A lysine on one of the target's loops offered a long, positively charged side chain to any binder at this site. Around it lay a valine, a leucine, a tyrosine and an arginine, along with several acidic residues. The target was a SiaC family regulatory phosphoprotein domain-containing protein from a Crocinitomicaceae bacterium, or possibly one domain of it, and the binder was a 120-residue nanobody.

Target sequence: MLEHFTHKGDVKSPNIILDPAGVMEFQGRSLPENAKEIFTPVFEWMNKYSENPAQTTDINFKLEYFNTTSSKMIFEVLKIAESLIKDGHKVNLNWHYEREDPDLKDEGVLISSNLDVELNFVEIDEFDFDHF

Starting nanobody: DVQLVESGGGLVQAGGSLGLSCAASGTISNPLLMGWYRQAPGKQREMVATSFSNGRTIYADSAKGRFTISRDNAKNTVYLQMNSLKPEDTAVYYCNYDVEGPDGDLEDYWGQGTQVTVSS

The predicted pose of the binder on its target:
């Protein structure tokens, strides 16, 4: 039985919520010194989830800032999503960016460029994260 | 070696204003973030305001609308303008810089702190 995964975010590390019902959230900012320690459990959870995924998987990227190491971690998340898609499962990859920050949209294009996935770009006015 | 030096702390009456600054002594490459934390006696250190290299800023709820962070990238200097100060703002204020090296490794720098005291 797969349970909810949570990682509470702060100013430098992302808020992460992974729901076995197929909703996954990456929120805030990501430039942690320990990115692999944060993301390795995420990859393990998602790989286990992939054994019996929900009918629809929604992965929401709501990251207003991230560093080079974090972009590598995001790439690995997208690789797992690519595997789900190739296995015939429905996956929505929602990349949120602010209207006044088109560079963030371009980062999504770059990170996904070597994968056979399609990002849904979601333009917003301003990120609003309830807590850190 | 790089040292961060805060200045601008002191004693102020409630409702008053203070400006803090923090400069690096030594050579430091463009920081990913420059920020301010504070620690009151008997409490844990908490973030007050952070400025990211792309111009984004974030504030703790307690600081929103009263405090303004700014940075001067050419001088590797970060500022905190504190208005409408309250006794609850009394704390040691620390600046924090994070610098990303060539391989993505992070170096975390902290100042020694400057005391801010707000009297009622």
């Amino acid at each position: 039985m797969l349970e909810h995964f949570t990682h509470k975010g702060d100013v430098k590390s992302p808020n992460i919520i992974l729901d076995p019902a197929g909703v996954m959230e990456f929120q805030g900012r990501s430039l942690p010194e320990n990115a692999k320690e944060i993301f390795t459990p995420v990859f393990e959870w998602m790989n286990k989830y992939s054994e019996n995924p929900a009918q629809t998987t929604d992965i929401n990227f709501k990251l207003e800032y991230f560093n080079t190491t974090s972009s590598k971690m995001i790439f690995e998340v997208l690789k797992i999503a690519e595997s789900l898609i190739k296995d015939g499962h429905k996956v929505n990859l929602n990349w949120h960016y602010e209207r006044e920050d088109p560079d963030l949209k371009d980062e999504g294009v770059l990170i996904s460029s070597n994968l056979d996935v399609e990002l849904n770009f979601v333009e917003i006015d301003e990120f609003d994260f309830d807590h850190f | 070696d790089v040292q961060l030096v805060e200045s601008g702390g002191g004693l102020v009456q409630a409702g008053g204003s203070l400006g803090l600054s923090c400069a690096a002594s030594g050579t430091i490459s463009n920081p990913l973030l420059m920020g301010w934390y504070r620690q009151a006696p008997g409490k844990q250190r908490e973030m007050v305001a952070t400025s990211f290299s792309n111009g984004r800023t974030i504030y703790a709820d307690s600081a929103k609308g009263r405090f303004t962070i700014s940075r001067d990238n050419a001088k590797n200097t970060v500022y905190l303008q504190m208005n409408s100060l309250k006794p609850e703002d009394t704390a040691v204020y620390y600046c924090n810089y994070d610098v990303e090296g060539p391989d993505g490794d992070l170096e975390d720098y902290w100042g020694q702190g400057t005391q801010v005291t707000v009297s009622s």

All structures and effects on binding described here came from computer prediction, and none was measured. Residues were numbered sequentially along each chain, not by an antibody scheme. Every change was made in the binder, and each design was compared with the template, the best design up to that point.

## Design 1: positions 56 and 106

With glycine in place of Arg56 in CDR2 and valine in place of Leu106 in CDR3, the design ranked about the same. Glycine gave up the arginine's salt bridges to target Glu64, Glu98 and Asp101. Valine kept the leucine's packing on target Pro32 and Glu33 and added Leu31, while the binder's backbone gained hydrogen bonds to target Tyr65, Asn67 and Thr69. Gains and losses may have cancelled. Neither change was kept.

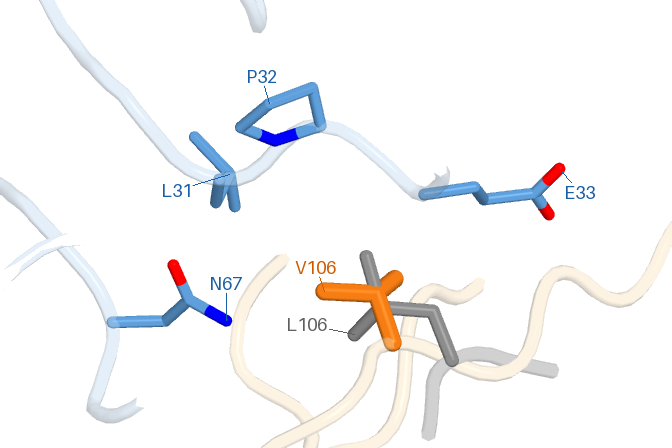
Valine in place of Leu106 near target Leu31, Pro32, Glu33 and Asn67, with the old side chain gray, the new one orange and target residues blue. Dashes in these pictures mark polar contacts in a single prediction; the discussion ignores those that don't recur across predictions.

## Design 2: position 33

Isoleucine in place of Leu33 in CDR1 raised predicted affinity. Both isomers packed against target Lys12 and Leu31, but binder Phe52 now also touched target Val11, and binder Leu106 reached target Leu31. The different branching may have helped these neighbours settle. This design became the template.

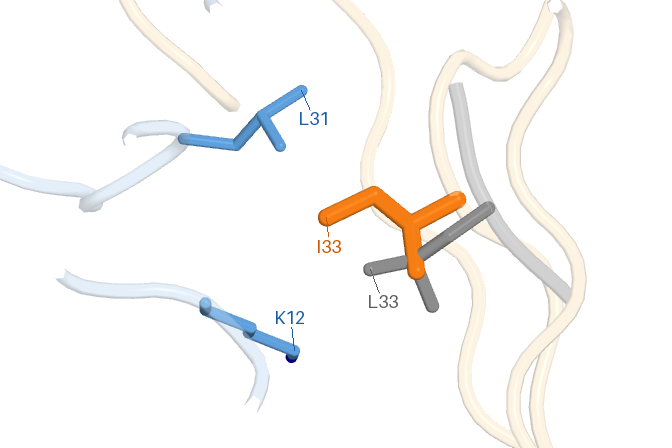
Isoleucine in place of Leu33, with target Lys12 and Leu31.

## Design 3: position 56

The design with tyrosine in place of Arg56 ranked far worse. No reliable binding arrangement emerged, so its contacts could not be read. A neutral, bulky ring was probably a poor substitute for a flexible cation among target Glu64, Glu98 and Asp101. Arginine stayed.

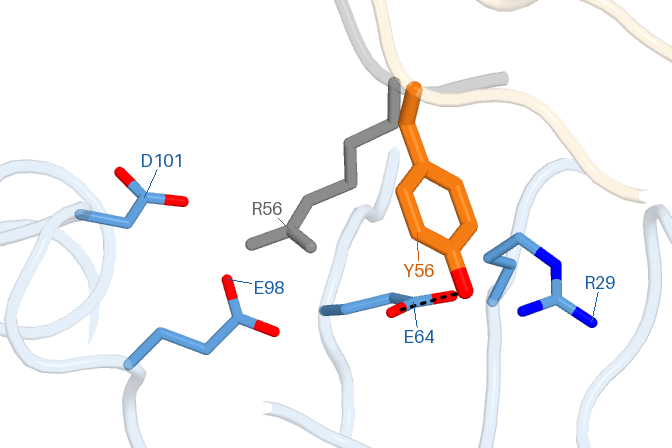
Tyrosine in place of Arg56, with target Arg29, Glu64, Glu98 and Asp101.

## Design 4: positions 56 and 106

Predicted affinity fell sharply with asparagine in place of Arg56 and tryptophan in place of Leu106. The complex could not be modelled with confidence. Asparagine lacked the charge for the acidic patch, and tryptophan may have crowded target Leu31 and Pro32, where leucine had rested. The effects could not be separated, and both changes were dropped.

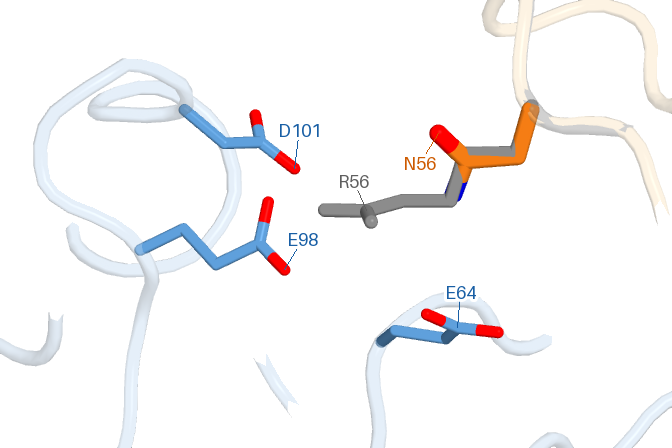
Asparagine in place of Arg56, laid onto the earlier design's pose, with target Glu64, Glu98 and Asp101.

## Design 5: position 106

Valine in place of Leu106, this time alone, ranked better. The shorter side chain touched target Glu33 instead of Leu31 and Pro32, and binder Ile33 lost contact with target Leu31. Meanwhile, binder Glu100 gained packing and a hydrogen bond with target Asn67, suggesting that CDR3 sat more favorably with the smaller residue. Val106 was carried forward.

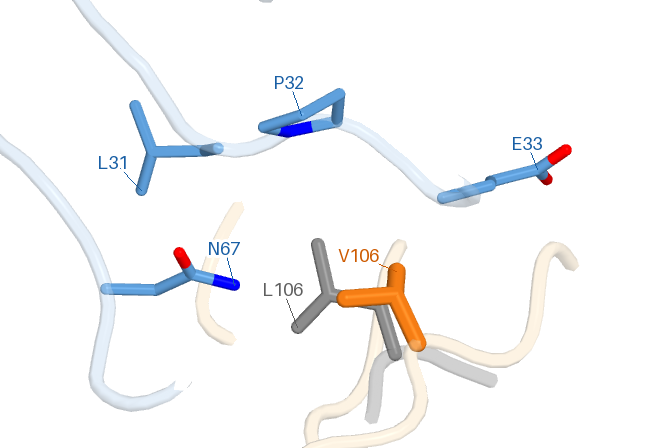
Valine in place of Leu106, with target Leu31, Pro32, Glu33 and Asn67.

## Design 6: positions 50 and 98

Serine in place of Thr50 in CDR2, together with phenylalanine in place of Asp98 in CDR3, gave much lower predicted affinity. The binder's placement became uncertain. Threonine had packed on target Val11, and aspartate had formed a salt bridge with target Lys12. Losing a methyl group at the first position or putting a nonpolar ring beside the lysine could have been responsible. The template was retained.

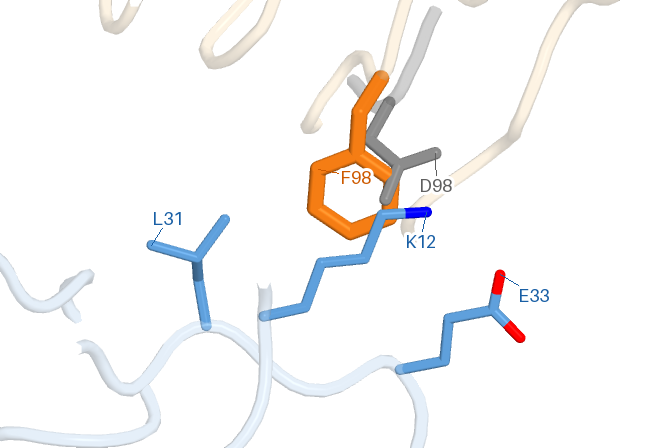
Phenylalanine in place of Asp98, with target Lys12, Leu31 and Glu33.

## Design 7: position 54

Histidine in place of Asn54 in CDR2 left predicted affinity essentially unchanged. Both residues lay against target Tyr65. Other contacts were traded: a hydrogen bond to target Asn67 passed from binder Glu100 to the backbone of binder Gly104, and binder Arg56 lost its salt bridge to target Asp101. The change was not adopted.

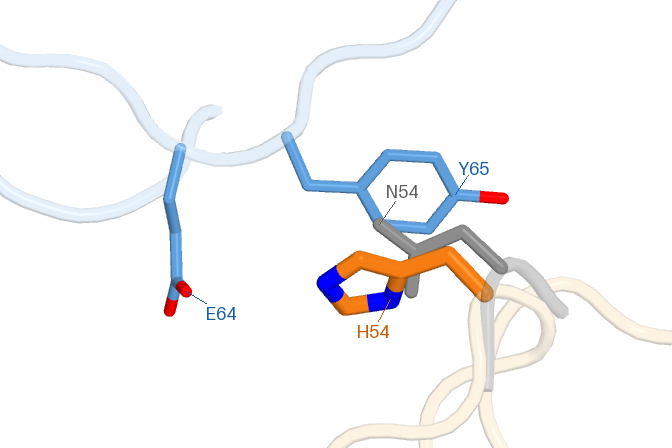
Histidine in place of Asn54, with target Glu64 and Tyr65.

## Design 8: position 56

On its own, asparagine in place of Arg56 ranked far worse. The short, neutral side chain only grazed target Glu64, and the salt bridges to target Glu64, Glu98 and Asp101 disappeared. Their loss was a likely cause, although design 1 had tolerated it with glycine, perhaps through backbone flexibility or the accompanying valine. The template kept arginine.

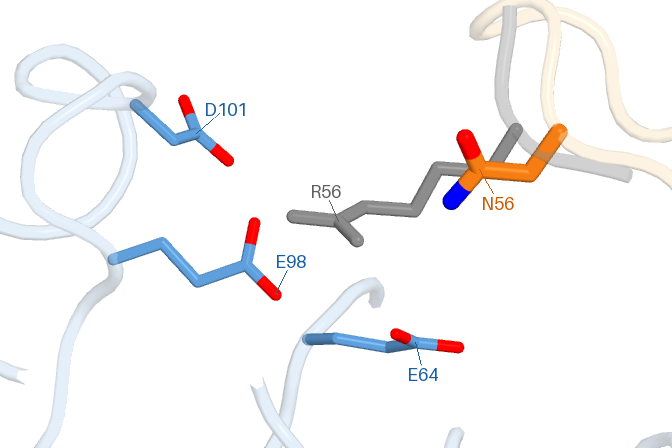
Asparagine in place of Arg56, with target Glu64, Glu98 and Asp101.

## Design 9: positions 52 and 56

When glutamate in place of Phe52 in CDR2 was combined with tyrosine in place of Arg56, predicted affinity fell steeply. No dependable complex was obtained. Glutamate removed a ring that had packed on target Arg29, Leu31 and Tyr65, but Tyr56 had already fared badly alone, so the glutamate's share was unknown. Neither was retained.

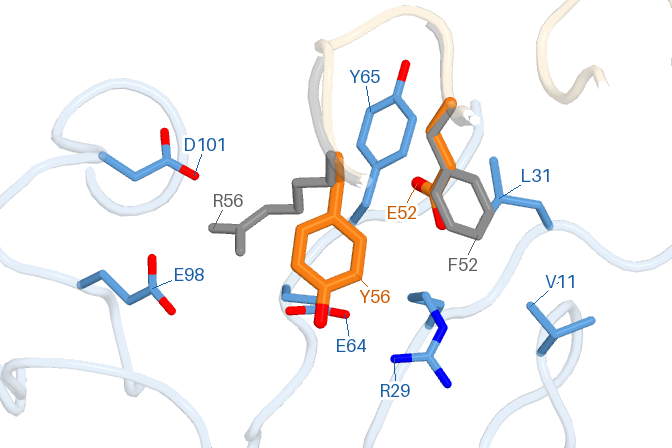
Glutamate in place of Phe52 and tyrosine in place of Arg56, laid onto the earlier design's pose, with target residues including Arg29, Leu31, Glu64, Tyr65 and Glu98.

## Design 10: positions 53 and 100

Aspartate in place of Ser53 in CDR2 and valine in place of Glu100 in CDR3 produced a design that ranked far worse. Aspartate preserved the hydrogen bond to target Tyr65, whereas valine could not replace the glutamate's hydrogen bonds to target Asn67 and Thr68. The binder shifted, losing packing on target Lys12 and Leu31 and bringing its Arg56 near the like charge of target Arg29. Either change might have driven the shift, and both were discarded.

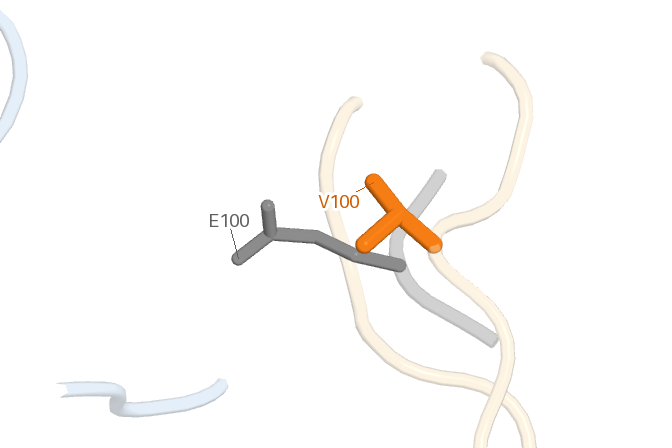
Valine in place of Glu100, with the old binder laid onto the new pose and no target residue close enough to be drawn.

## Design 11: position 33

Threonine in place of Ile33 made little difference to the ranking. Isoleucine had packed on target Lys12, while the smaller, more polar threonine only brushed it and target Leu31. Binder Asp108 lost its salt bridge to that lysine, but new packing by binder Asp98 on the lysine and binder Val106 on target Pro32 may have compensated. Isoleucine remained.

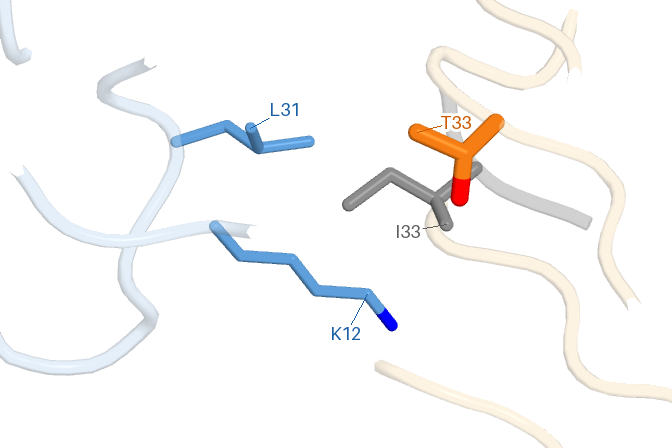
Threonine in place of Ile33, with target Lys12 and Leu31.

## Design 12: position 50

Predicted affinity was far lower with arginine in place of Thr50. The binder had no well-defined position on the target. Threonine had fitted against target Val11, and a long cation was probably too large there and poorly suited to the nearby target Arg29. The change was rejected.

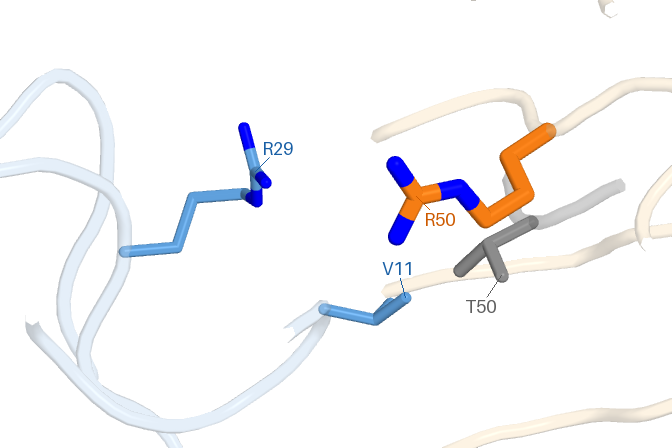
Arginine in place of Thr50, with target Val11 and Arg29.

## Design 13: positions 52 and 54

With tyrosine in place of Phe52 and histidine in place of Asn54, predicted affinity rose. Tyrosine kept the ring's packing on target Arg29, Leu31 and Tyr65, added Val11, and formed hydrogen bonds to Arg29 and the Val11 backbone. Histidine still lay against target Tyr65. Because histidine alone had made little difference on this template, the tyrosine's hydroxyl was the likelier source of the gain. Both changes entered the template.

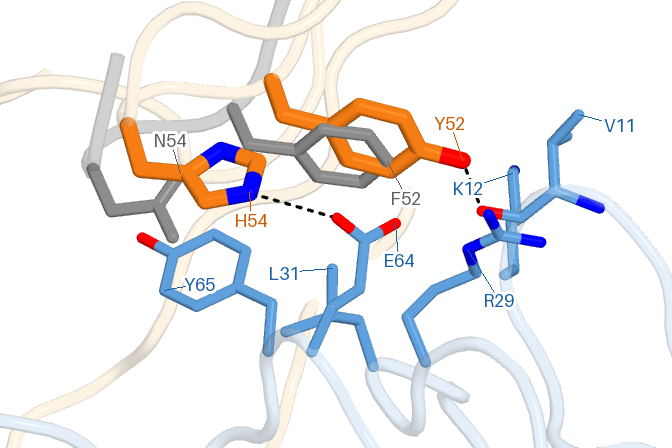
Tyrosine in place of Phe52 and histidine in place of Asn54, with target Val11, Lys12, Arg29, Leu31, Glu64 and Tyr65.

## Design 14: positions 31 and 98

Alanine in place of Pro31 in CDR1, paired with serine in place of Asp98, ranked better. Neither proline nor alanine made a lasting contact. Serine replaced the salt bridge to target Lys12 with a hydrogen bond, binder Leu32 regained target Leu31, and the backbone of binder Asp108 bonded to target Glu33. Less negative charge near that glutamate, or a freer CDR1, may have helped, but neither change was tested alone. Both were kept.

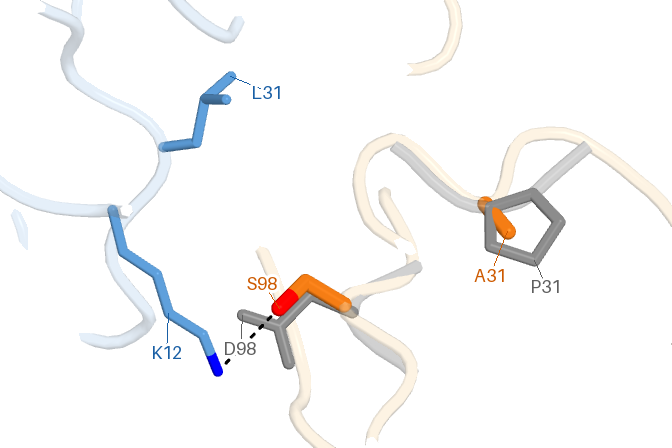
Serine in place of Asp98 and alanine in place of Pro31, with target Lys12 and Leu31.

## Design 15: position 56

Leucine in place of Arg56 lowered predicted affinity greatly. It packed against target Arg29 and Glu64 but could not form the salt bridges to target Glu64 and Glu98. Hydrogen bonds from binder His54 to target Glu64 and from binder Gly104 to target Thr69 were also lost. Nonpolar packing apparently did not make up for the charge pairing, and the template stood.

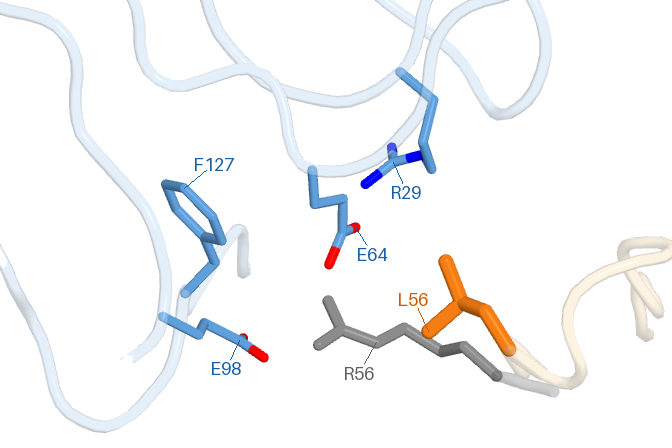
Leucine in place of Arg56, with target Arg29, Glu64, Glu98 and Phe127.

## The final design and the target's preferences

Design 14 was the best overall. It ranked far better than the start, had a confidently predicted interface, and carried Ala31, Ile33, Tyr52, His54, Ser98 and Val106.

Final nanobody: DVQLVESGGGLVQAGGSLGLSCAASGTISNALIMGWYRQAPGKQREMVATSYSHGRTIYADSAKGRFTISRDNAKNTVYLQMNSLKPEDTAVYYCNYSVEGPDGDVEDYWGQGTQVTVSS

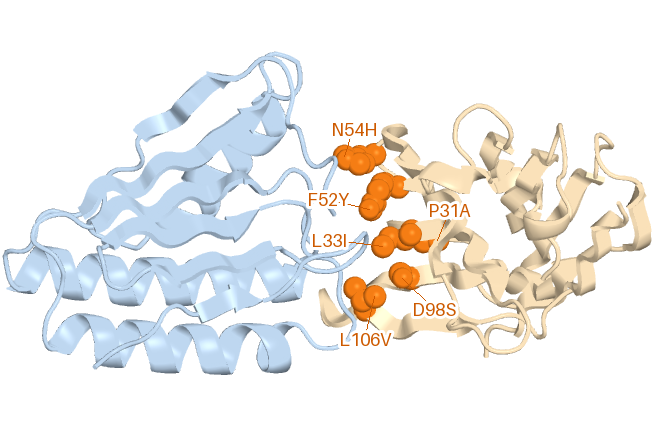
The whole final complex, with the target pale blue, the binder pale orange and side chains that differ from the start as orange spheres.

The predictions favored arginine at binder position 56, facing target Glu64 and Glu98, and a hydroxyl-bearing ring at 52, packed among target Val11, Arg29, Leu31 and Tyr65. They also favored compact, branched side chains: threonine at 50, isoleucine or threonine at 33, and valine at 106. Target Lys12 was served by polar partners, binder Asn96, Ser98 and Asp108, while binder Glu100, Gly104 and Asp105 hydrogen-bonded along target Asn67 to Thr69.

The clearest changes to avoid were tyrosine, asparagine or leucine at binder position 56 and arginine at 50. Glycine at 56 was tolerated, but was tried only alongside Val106. Ser50, Glu52, Asp53, Phe98, Val100 and Trp106 in the binder appeared only in pairs that ranked far worse, so the predictions counselled caution without singling any of them out.